Student: What is the target, and where does the antibody sit on it?

Tutor: It is a bacterial PIN domain-containing protein, and the site spans several helices and adjoining loops. Every structure and binding effect we discuss is a computed prediction, not a measurement.

Student: The target sequence is: MIVVDTNIIAYLLIPGKKTAEAEKVFKRDSQWSSSRLWRSEFRNVLINYLRHEYIDLIQAFDIMNKAELLMKGREFEVPSPAILSTSFNSKCNAYDCEFVVLAKELGVKLITTDKLVLREFPAASISIDAYLSNN

The starting antibody Fv is: VH: EVKLEESGGGLVQPGGSLKLSCAASGFIMKKYSMSWVRQTPDKRLELVAATRPINDDDYYPDSVKGRFTISRDRAKNTLYLQMSSLKSEDTAMYYCTRDSSFRPSYFDYWGQGTLVTVSA VL: DIVMTQSQKFMSTSVGDRVTVTCKASQNVVNFLAWYQQKPGQSPKGLIYSAIYRYSGVPDRFIGSGSGTDFTLTISNVQSGDLAEYFCQQHFFQQKTFGAGTKLELK

A model of the two together, with the target as the first chain:
């Protein structure tokens, strides 16, 4: 089991330069967990694609449904005191700390490409490259 | 009505080149991922190239990477497959396909295919 | 690489029977598996996508099921027009790998 942030989910489901790496992460551990915040952040990614006319609304509904299917049963609420404490004692904002706190509570790593999160929480987080290199 | 019509297949010697075309009608090609899928004589199906509507990375499996190039002409609503350094194992029926537009995606329309034979 | 295994290359059946075609993925593909039908001299035609959803115009006697790595296509009340080759295809990973096919024949 691993925790993923919204960007990792997006790399997997929206084809791009990081998609092959995200596929390798999924092949290594297909038990992806996340904070329910990922839904709100992912919707905002889709809104940006809609406004740039890369997709239409029916396509956006389909992508969101597939993302929800991927994450079904492994989405968690994170307690506000833990988020506020973790964020206040670091340079990371509360949004990023939702994923960090979840990883700490589950006793697993957060997979992320966010350099600030990786620097502030080196025990709780790991980059894609480092994760794929570890055995 | 969505239609896909392939052309440009034929007989070619090993090491040769060939360019396949797929004329599309009934939809705006820009909004969809387009693909080439081949079927070898033993009936095995393989994706050999795919475009993306929203990024500039085309997909190729290792079996053809560096030898095949997918492209499209927006004005003609036409998809192409440029094949080079052809090998006998590239002998197949080549189908033009439309993806359901996003990942996870499936092939919702297929053309009738164009035959490529690579033989000395 | 993702391998899709259809363990039965040929299946014999009779008109009116129920037949089950199997497909196994080498990796978790969630529920993103498609089934295609191919008759001699024709291009493949879509039957099922995302494990369970029928393409437009596909009769309800074609039933897809499964998730993760194990998938089936069940054809109830087999018709003579169903005698074709059936391919599974994962549509989760970019490779979009096909199975080798299962040919349905009359006894």
């Amino acid at each position: 089991m691993i925790v993923v942030d919204t960007n990792i989910i997006a790399y997997l489901l929206i084809p791009g330069k990081k998609t092959a790496e995200a596929e390798k992460v999924f092949k290594r551990d297909s038990q992806w967990s996340s904070s329910r915040l990922w839904r709100s952040e992912f919707r905002n990614v889709l809104i940006n694609y809609l406004r740039h006319e890369y997709i239409d609304l029916i396509q956006a509904f389909d992508i969101m449904n597939k993302a929800e299917l991927l994450m079904k049963g492994r989405e968690f609420e994170v307690p506000s005191p833990a988020i506020l404490s973790t964020s206040f004692n670091s340079k990371c904002n509360a949004y990023d700390c939702e994923f960090v706190v979840l990883a700490k509570e589950l006793g697993v790593k957060l997979i992320t490409t966010d350099k600030l999160v990786l620097r502030e929480f080196p025990a709780a987080s790991i980059s894609i490259d480092a994760y794929l290199s570890n055995n | 009505e969505v239609k896909l019509e392939e052309s440009g297949g034929g007989l070619v010697q090993p090491g040769g080149s060939l360019k396949l075309s797929c004329a599309a009608s009934g939809f705006i090609m820009k909004k969809y991922s387009m693909s080439w899928v081949r079927q070898t004589p033993d009936k095995r199906l393989e994706l050999v190239a795919a475009t993306r509507p929203i990024n500039d990375d085309d997909y190729y499996p290792d079996s053809v990477k560096g030898r095949f190039t997918i492209s499209r002409d927006r004005a003609k609503n036409t998809l192409y497959l440029q094949m080079s350094s052809l090998k006998s194992e590239d002998t197949a029926m080549y189908y033009c396909t439309r993806d359901s537009s996003f990942r996870p995606s499936y092939f919702d329309y297929w053309g009738q295919g164009t035959l490529v034979t690579v033989s000395a | 690489d993702i391998v899709m295994t259809q363990s039965q290359k040929f299946m014999s059946t009779s008109v009116g029977d129920r037949v089950t075609v199997t497909c196994k993925a080498s990796q978790n593909v969630v529920n993103f598996l498609a089934w295609y039908q191919q008759k001699p001299g024709q291009s493949p035609k879509g039957l099922i996508y995302s494990a369970i959803y029928r393409y437009s115009g596909v009769p309800d006697r074609f039933i897809g099921s499964g998730s993760g790595t194990d998938f089936t296509l069940t054809i109830s009340n087999v018709q003579s027009g169903d005698l074709a080759e059936y391919f599974c295809q994962q549509h989760f990973f970019q490779q979009k790998t096909f199975g080798a096919g299962t040919k349905l024949e009359l006894k």

Tutor: Numbering is sequential along each chain. Antibody residues are marked heavy or light, and the rest are the target's. Each candidate is built on the best design so far, the reference.

Student: In which direction does heavy I54F/light F93H push predicted binding?

Tutor: Sharply downward. In the reference, heavy Ile54 rests against target Tyr49 and Tyr54, and light Phe93 against Glu23, Phe26 and Lys27. The candidate has no reliable pose to show which change hurts.

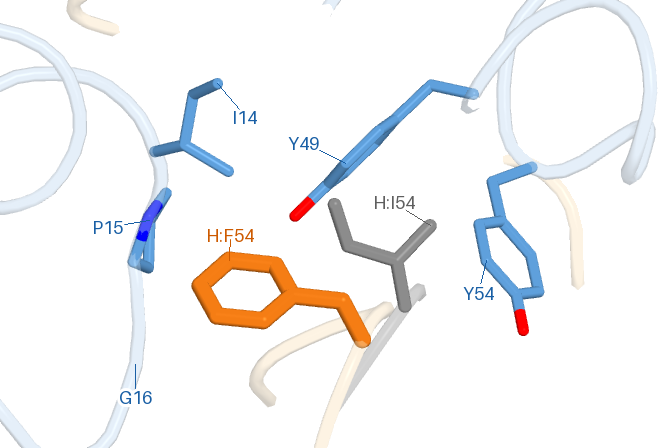
Heavy I54F overlaid on the reference pose near target Tyr49 and Tyr54, with the old side chain gray, the new orange and the target blue. Each close-up shows one of several predicted models, with close polar atoms joined by dashes; the text counts only contacts that most of the models share.

Student: Is heavy S100T/heavy F102V/light F93S predicted to bind more tightly?

Tutor: No, far more weakly, and its placement is uncertain. Heavy Ser100 only grazes Lys66, but heavy Phe102 covers Ile55 and Ile63. Shrinking two contacting phenylalanines plausibly sacrifices too much nonpolar surface.

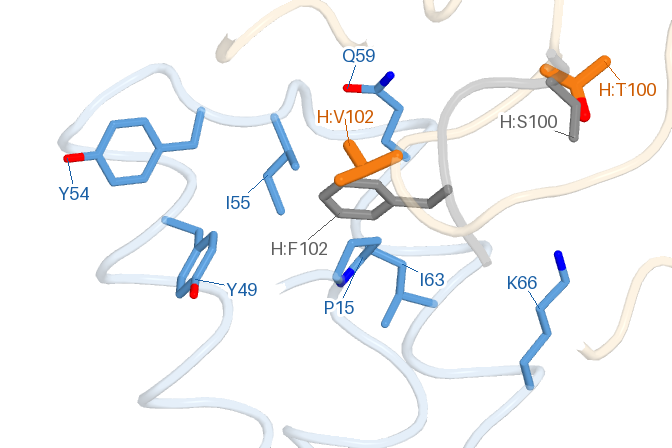
Heavy F102V and S100T with target Ile55, Ile63 and Lys66.

Student: Can heavy F102K/light V30F/light Q94Y out-bind the reference?

Tutor: No, it is predicted to fall far short. Lysine brings charge to a hydrophobic contact. The rings add bulk where light Val30 skims Phe26 and light Gln94 meets Thr19 and Glu23. Without a dependable pose, these are only suspects.

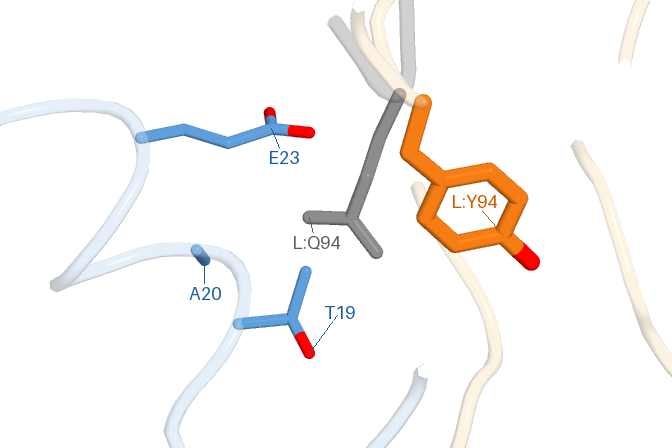
Light Q94Y with target Thr19, Ala20 and Glu23.

Student: What is the expected affinity change for heavy D57N/heavy P104W/light F93N?

Tutor: A large decrease. Heavy Asp57 is peripheral, while heavy Pro104 fits against Leu13 and hydrogen-bonds to Lys66 through its backbone. Tryptophan may not fit there, and light Phe93 is lost too, but no clear pose emerges.

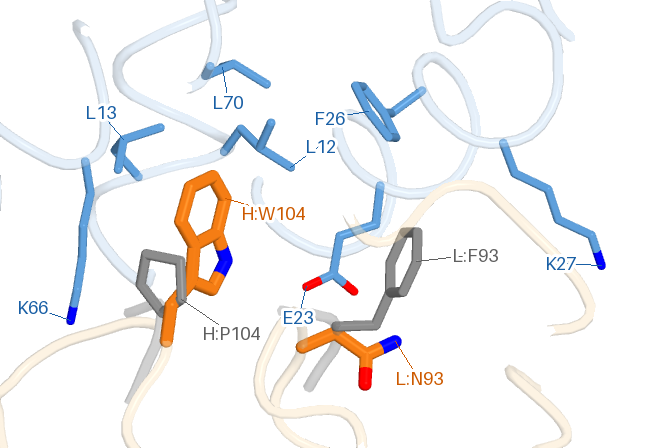
Heavy P104W and light F93N with target Leu13, Phe26 and Lys66.

Student: Which way does heavy I54V/light F93G move modelled binding?

Tutor: Steeply downward. Valine trims one carbon, while glycine removes a whole side chain and loosens the backbone. Glycine seems the likelier cause, though the pose is unresolved.

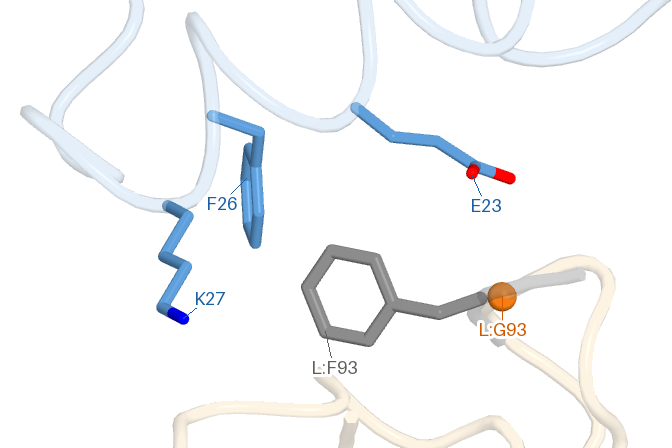
Light F93G with target Glu23, Phe26 and Lys27.

Student: Does heavy R103I bind more tightly in the prediction?

Tutor: Yes, and it becomes the reference. This CDR-H3 arginine forms a salt bridge with Glu23 and a hydrogen bond to Leu12's backbone. Isoleucine gives up both and nestles among Ile14, Pro15 and Ile63. Heavy Pro104 shifts its packing from Lys66 to Pro15, and heavy Ser105 gains a hydrogen bond to Lys66. Covering the nonpolar patch apparently outweighs the polar bonds, which must compete with water.

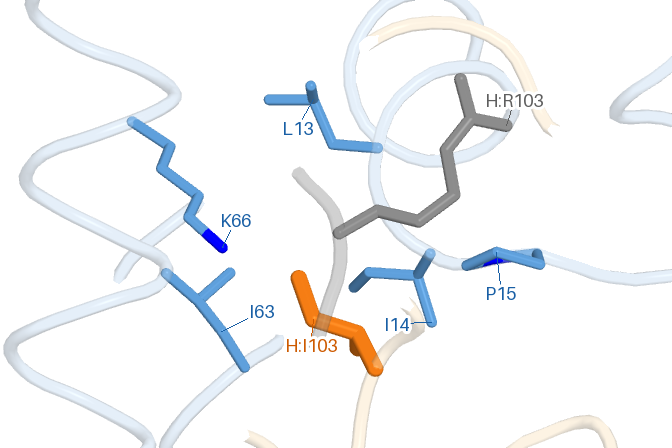
Heavy R103I, with the old binder overlaid on the new pose, near target Ile14, Pro15 and Ile63.

Student: Can heavy R52H/light F93K beat that reference?

Tutor: No, predicted binding falls far short, with no trustworthy pose. Histidine may not reach the Gly16 backbone as heavy Arg52 does, and lysine would put positive charge beside target Lys27.

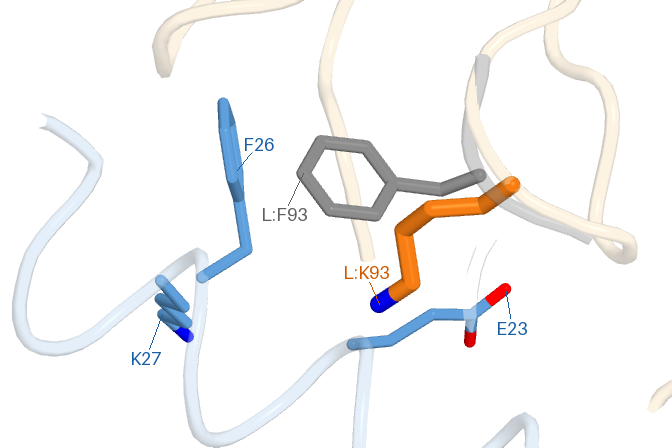
Light F93K with target Glu23, Phe26 and Lys27.

Student: How is affinity expected to change with heavy D57E/light H91Y/light Q94T?

Tutor: It decreases. The glutamate and tyrosine hardly reach the target. Threonine adds a hydrogen bond to Glu23 but loses glutamine's packing, and heavy Arg52 lets go of Gly16. Those losses may dominate.

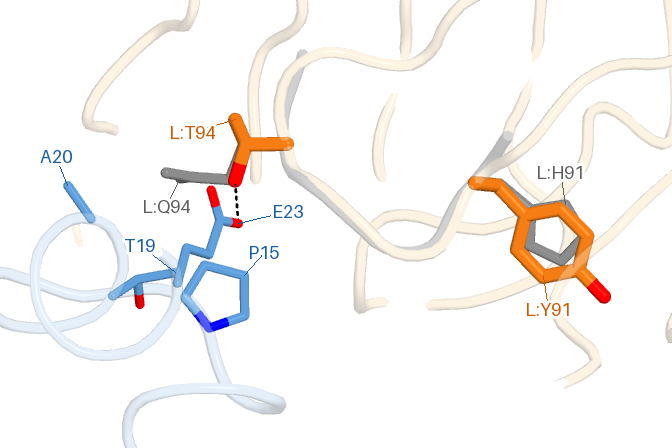
Light Q94T and H91Y with target Thr19 and Glu23.

Student: Where does heavy S101E/heavy S105T/light F92L push predicted binding?

Tutor: Downward. Heavy Glu101 stays marginal, and heavy Thr105 loses the Lys66 hydrogen bond. Light Phe92 touches Leu12, Phe26 and Leu70, whereas leucine keeps only Phe26. Heavy-chain contacts with Pro15 and Gly16 also slip, so the cost may be shared.

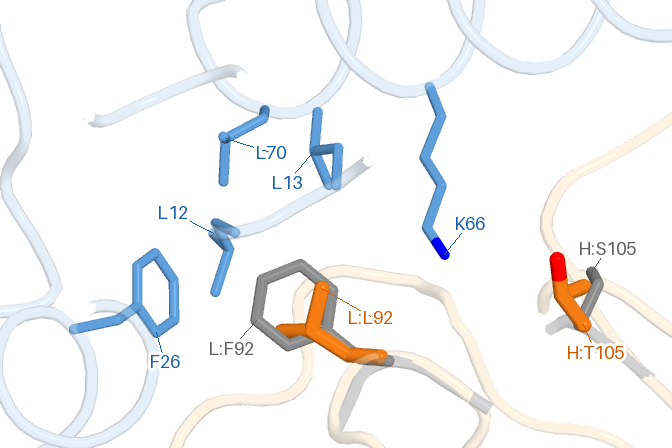
Light F92L and heavy S105T with target Phe26, Lys66 and Leu70.

Student: Is heavy R52Y/light F92L modelled as binding more tightly?

Tutor: Yes, and both changes carry forward. Tyrosine keeps arginine's contact with Pro15 but not Gly16, while heavy Asn55 gains a hydrogen bond to Pro15's backbone. Leucine again keeps only Phe26. Aromatic rings pair well with proline, which may explain the gain, but neither change is tested alone.

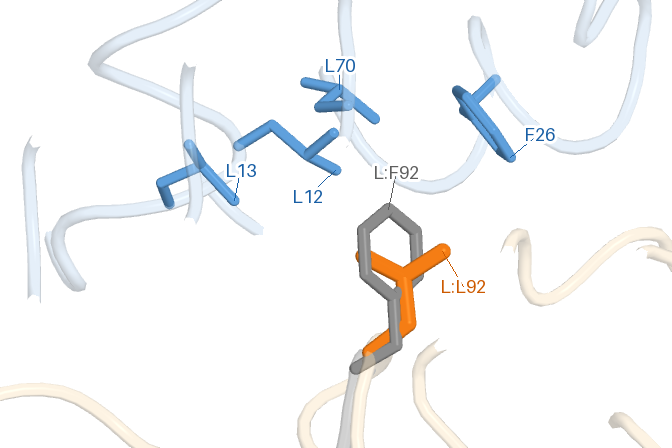
Light F92L with target Leu12, Phe26 and Leu70.

Student: Can heavy K31R/heavy F102P/light Q94V out-bind this reference?

Tutor: No, the prediction is a tie, so the reference stays. Heavy Arg31 and light Val94 preserve hydrogen bonds to Gln59 and Glu23, respectively, which use the antibody's backbone. Proline keeps Ile55 and Ile63 covered, exchanging target Tyr54 for Gln59.

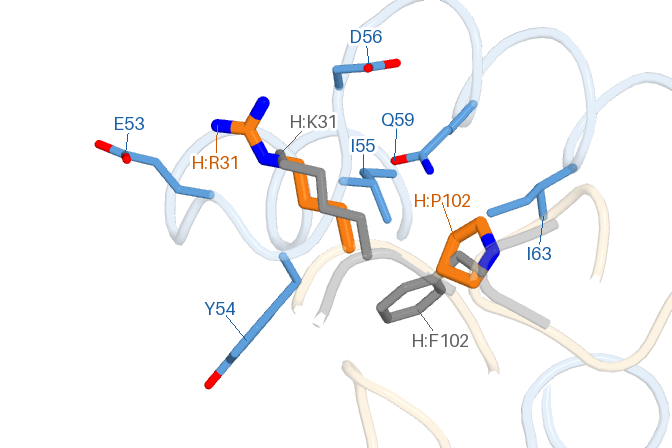
Heavy F102P and K31R with target Ile55, Gln59 and Ile63.

Student: What affinity change is expected from heavy N55Y/light Q94T?

Tutor: None to speak of, and neither is kept. Tyrosine lies along Pro15, Gly16 and Lys17, bonding to the backbone of Gly16 instead of Pro15. Threonine trades Thr19 packing for another Glu23 hydrogen bond. The exchanges seem to balance.

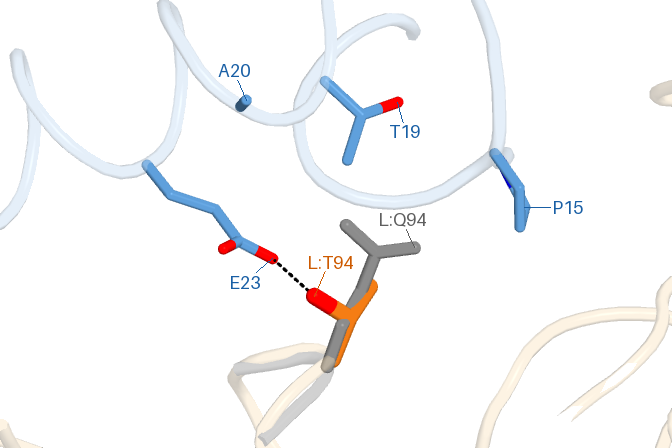
Light Q94T with target Thr19 and Glu23.

Student: In which direction does heavy K31R/heavy S101G/light Q94T send computed binding?

Tutor: Downward, although arginine adds a salt bridge to Asp56. Glycine removes heavy Ser101's hydrogen bond to Asp62 and may slacken the loop. The other two changes also appear in ties, which casts suspicion on glycine without isolating it.

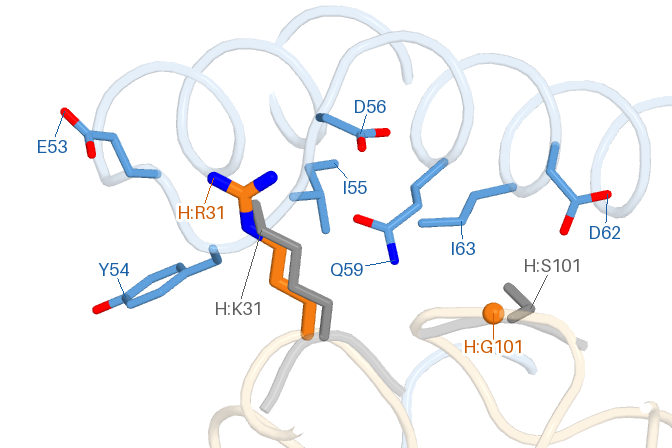
Heavy K31R and S101G with target Asp56, Gln59 and Asp62.

Student: Should we expect tighter binding from heavy F102W/light L92F?

Tutor: No, it is essentially unchanged in the prediction, so the reference holds. Tryptophan gains Ile14, Tyr49 and Gln59 but leaves target Tyr54, and phenylalanine regains Leu12 and Leu70. Heavy Ile103 loses Ile14, so the neighbours may be competing for one surface.

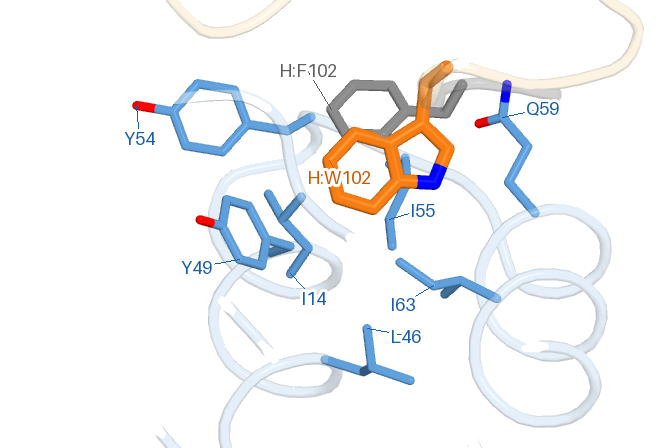
Heavy F102W with target Ile14, Tyr49, Ile55 and Ile63.

Student: Can heavy Y52G/I54F/D57N outdo the reference?

Tutor: No, its modelled binding falls short. Glycine abandons Pro15, and phenylalanine keeps target Tyr54 but loses Tyr49. Asparagine's new bond to Gly16's backbone apparently cannot compensate.

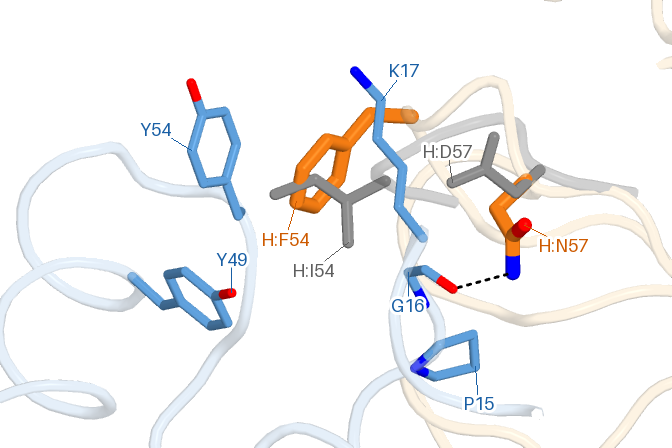
Heavy D57N and I54F with target Gly16, Tyr49 and Tyr54.

Student: What is the expected affinity change for heavy N55Y/D58T/F102P?

Tutor: An increase, and all three join the reference. Tyrosine gives up asparagine's Pro15 bond to lean on Tyr49, and proline again swaps target Tyr54 for Gln59. Heavy position 58 makes no lasting contact either way. Heavy Ile54 gains Ile14 and Ile55, and light His91's backbone bonds to Lys66. Since heavy N55Y and F102P each appear in ties, the benefit may depend on the combination.

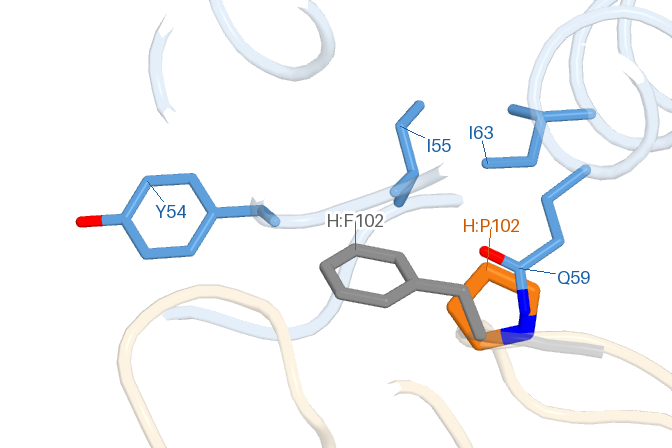
Heavy F102P with target Tyr54, Ile55, Gln59 and Ile63.

Student: Which way does light H91G/Q94F push predicted binding?

Tutor: Far downward. Phenylalanine adds contact with Pro15, but light position 91 and heavy Pro104 both lose backbone bonds to Lys66, and light Phe32 leaves Leu69. New hydrogen bonds from heavy Ser101 and Ser105 do not rescue it. Glycine may unsettle CDR-L3.

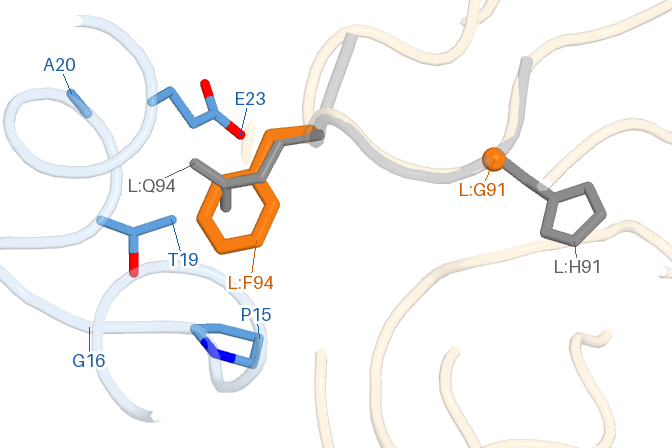
Light Q94F and H91G with target Pro15, Thr19 and Glu23.

Student: Which design is best overall?

Tutor: The one with heavy R52Y/N55Y/D58T/F102P/R103I and light F92L. It is predicted to bind far better than the start, with a confidently modelled interface. Its sequence is: VH: EVKLEESGGGLVQPGGSLKLSCAASGFIMKKYSMSWVRQTPDKRLELVAATYPIYDDTYYPDSVKGRFTISRDRAKNTLYLQMSSLKSEDTAMYYCTRDSSPIPSYFDYWGQGTLVTVSA VL: DIVMTQSQKFMSTSVGDRVTVTCKASQNVVNFLAWYQQKPGQSPKGLIYSAIYRYSGVPDRFIGSGSGTDFTLTISNVQSGDLAEYFCQQHLFQQKTFGAGTKLELK

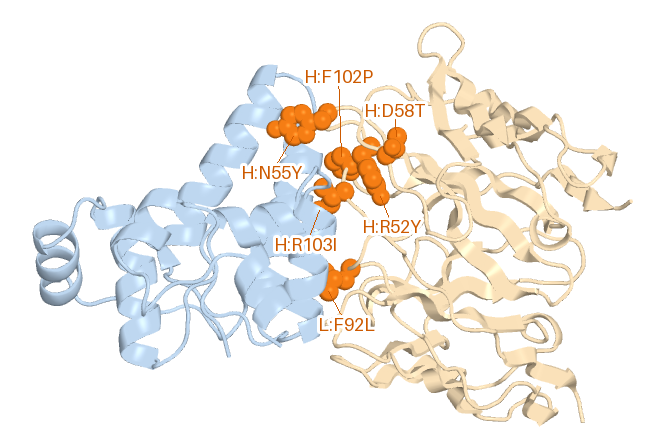
The final complex, with the target pale blue, the binder pale orange and side chains that differ from the start as orange spheres.

Student: So what does this target want from a binder?

Tutor: The predictions favor nonpolar cover over target Ile14, Pro15, Tyr49, Ile55 and Ile63. Heavy Ile103 has the clearest support, joined by compact heavy Ile54 and Pro102 and aromatic heavy Tyr52 and Tyr55. Target Phe26 accepts leucine or phenylalanine at light 92, alongside the ring of light Phe93. Backbone hydrogen bonds complete the interface: heavy Lys31 to Gln59, light Gln94 to Glu23, and heavy Pro104 and light His91 to Lys66.

They argue against replacing light Phe93, since every candidate that does so fares far worse, though always with other changes. With the same caveat, they disfavor glycine in the contact loops, lysine at heavy 102, and large rings at heavy 54 or 104. Extra contacts alone do not ensure tighter predicted binding.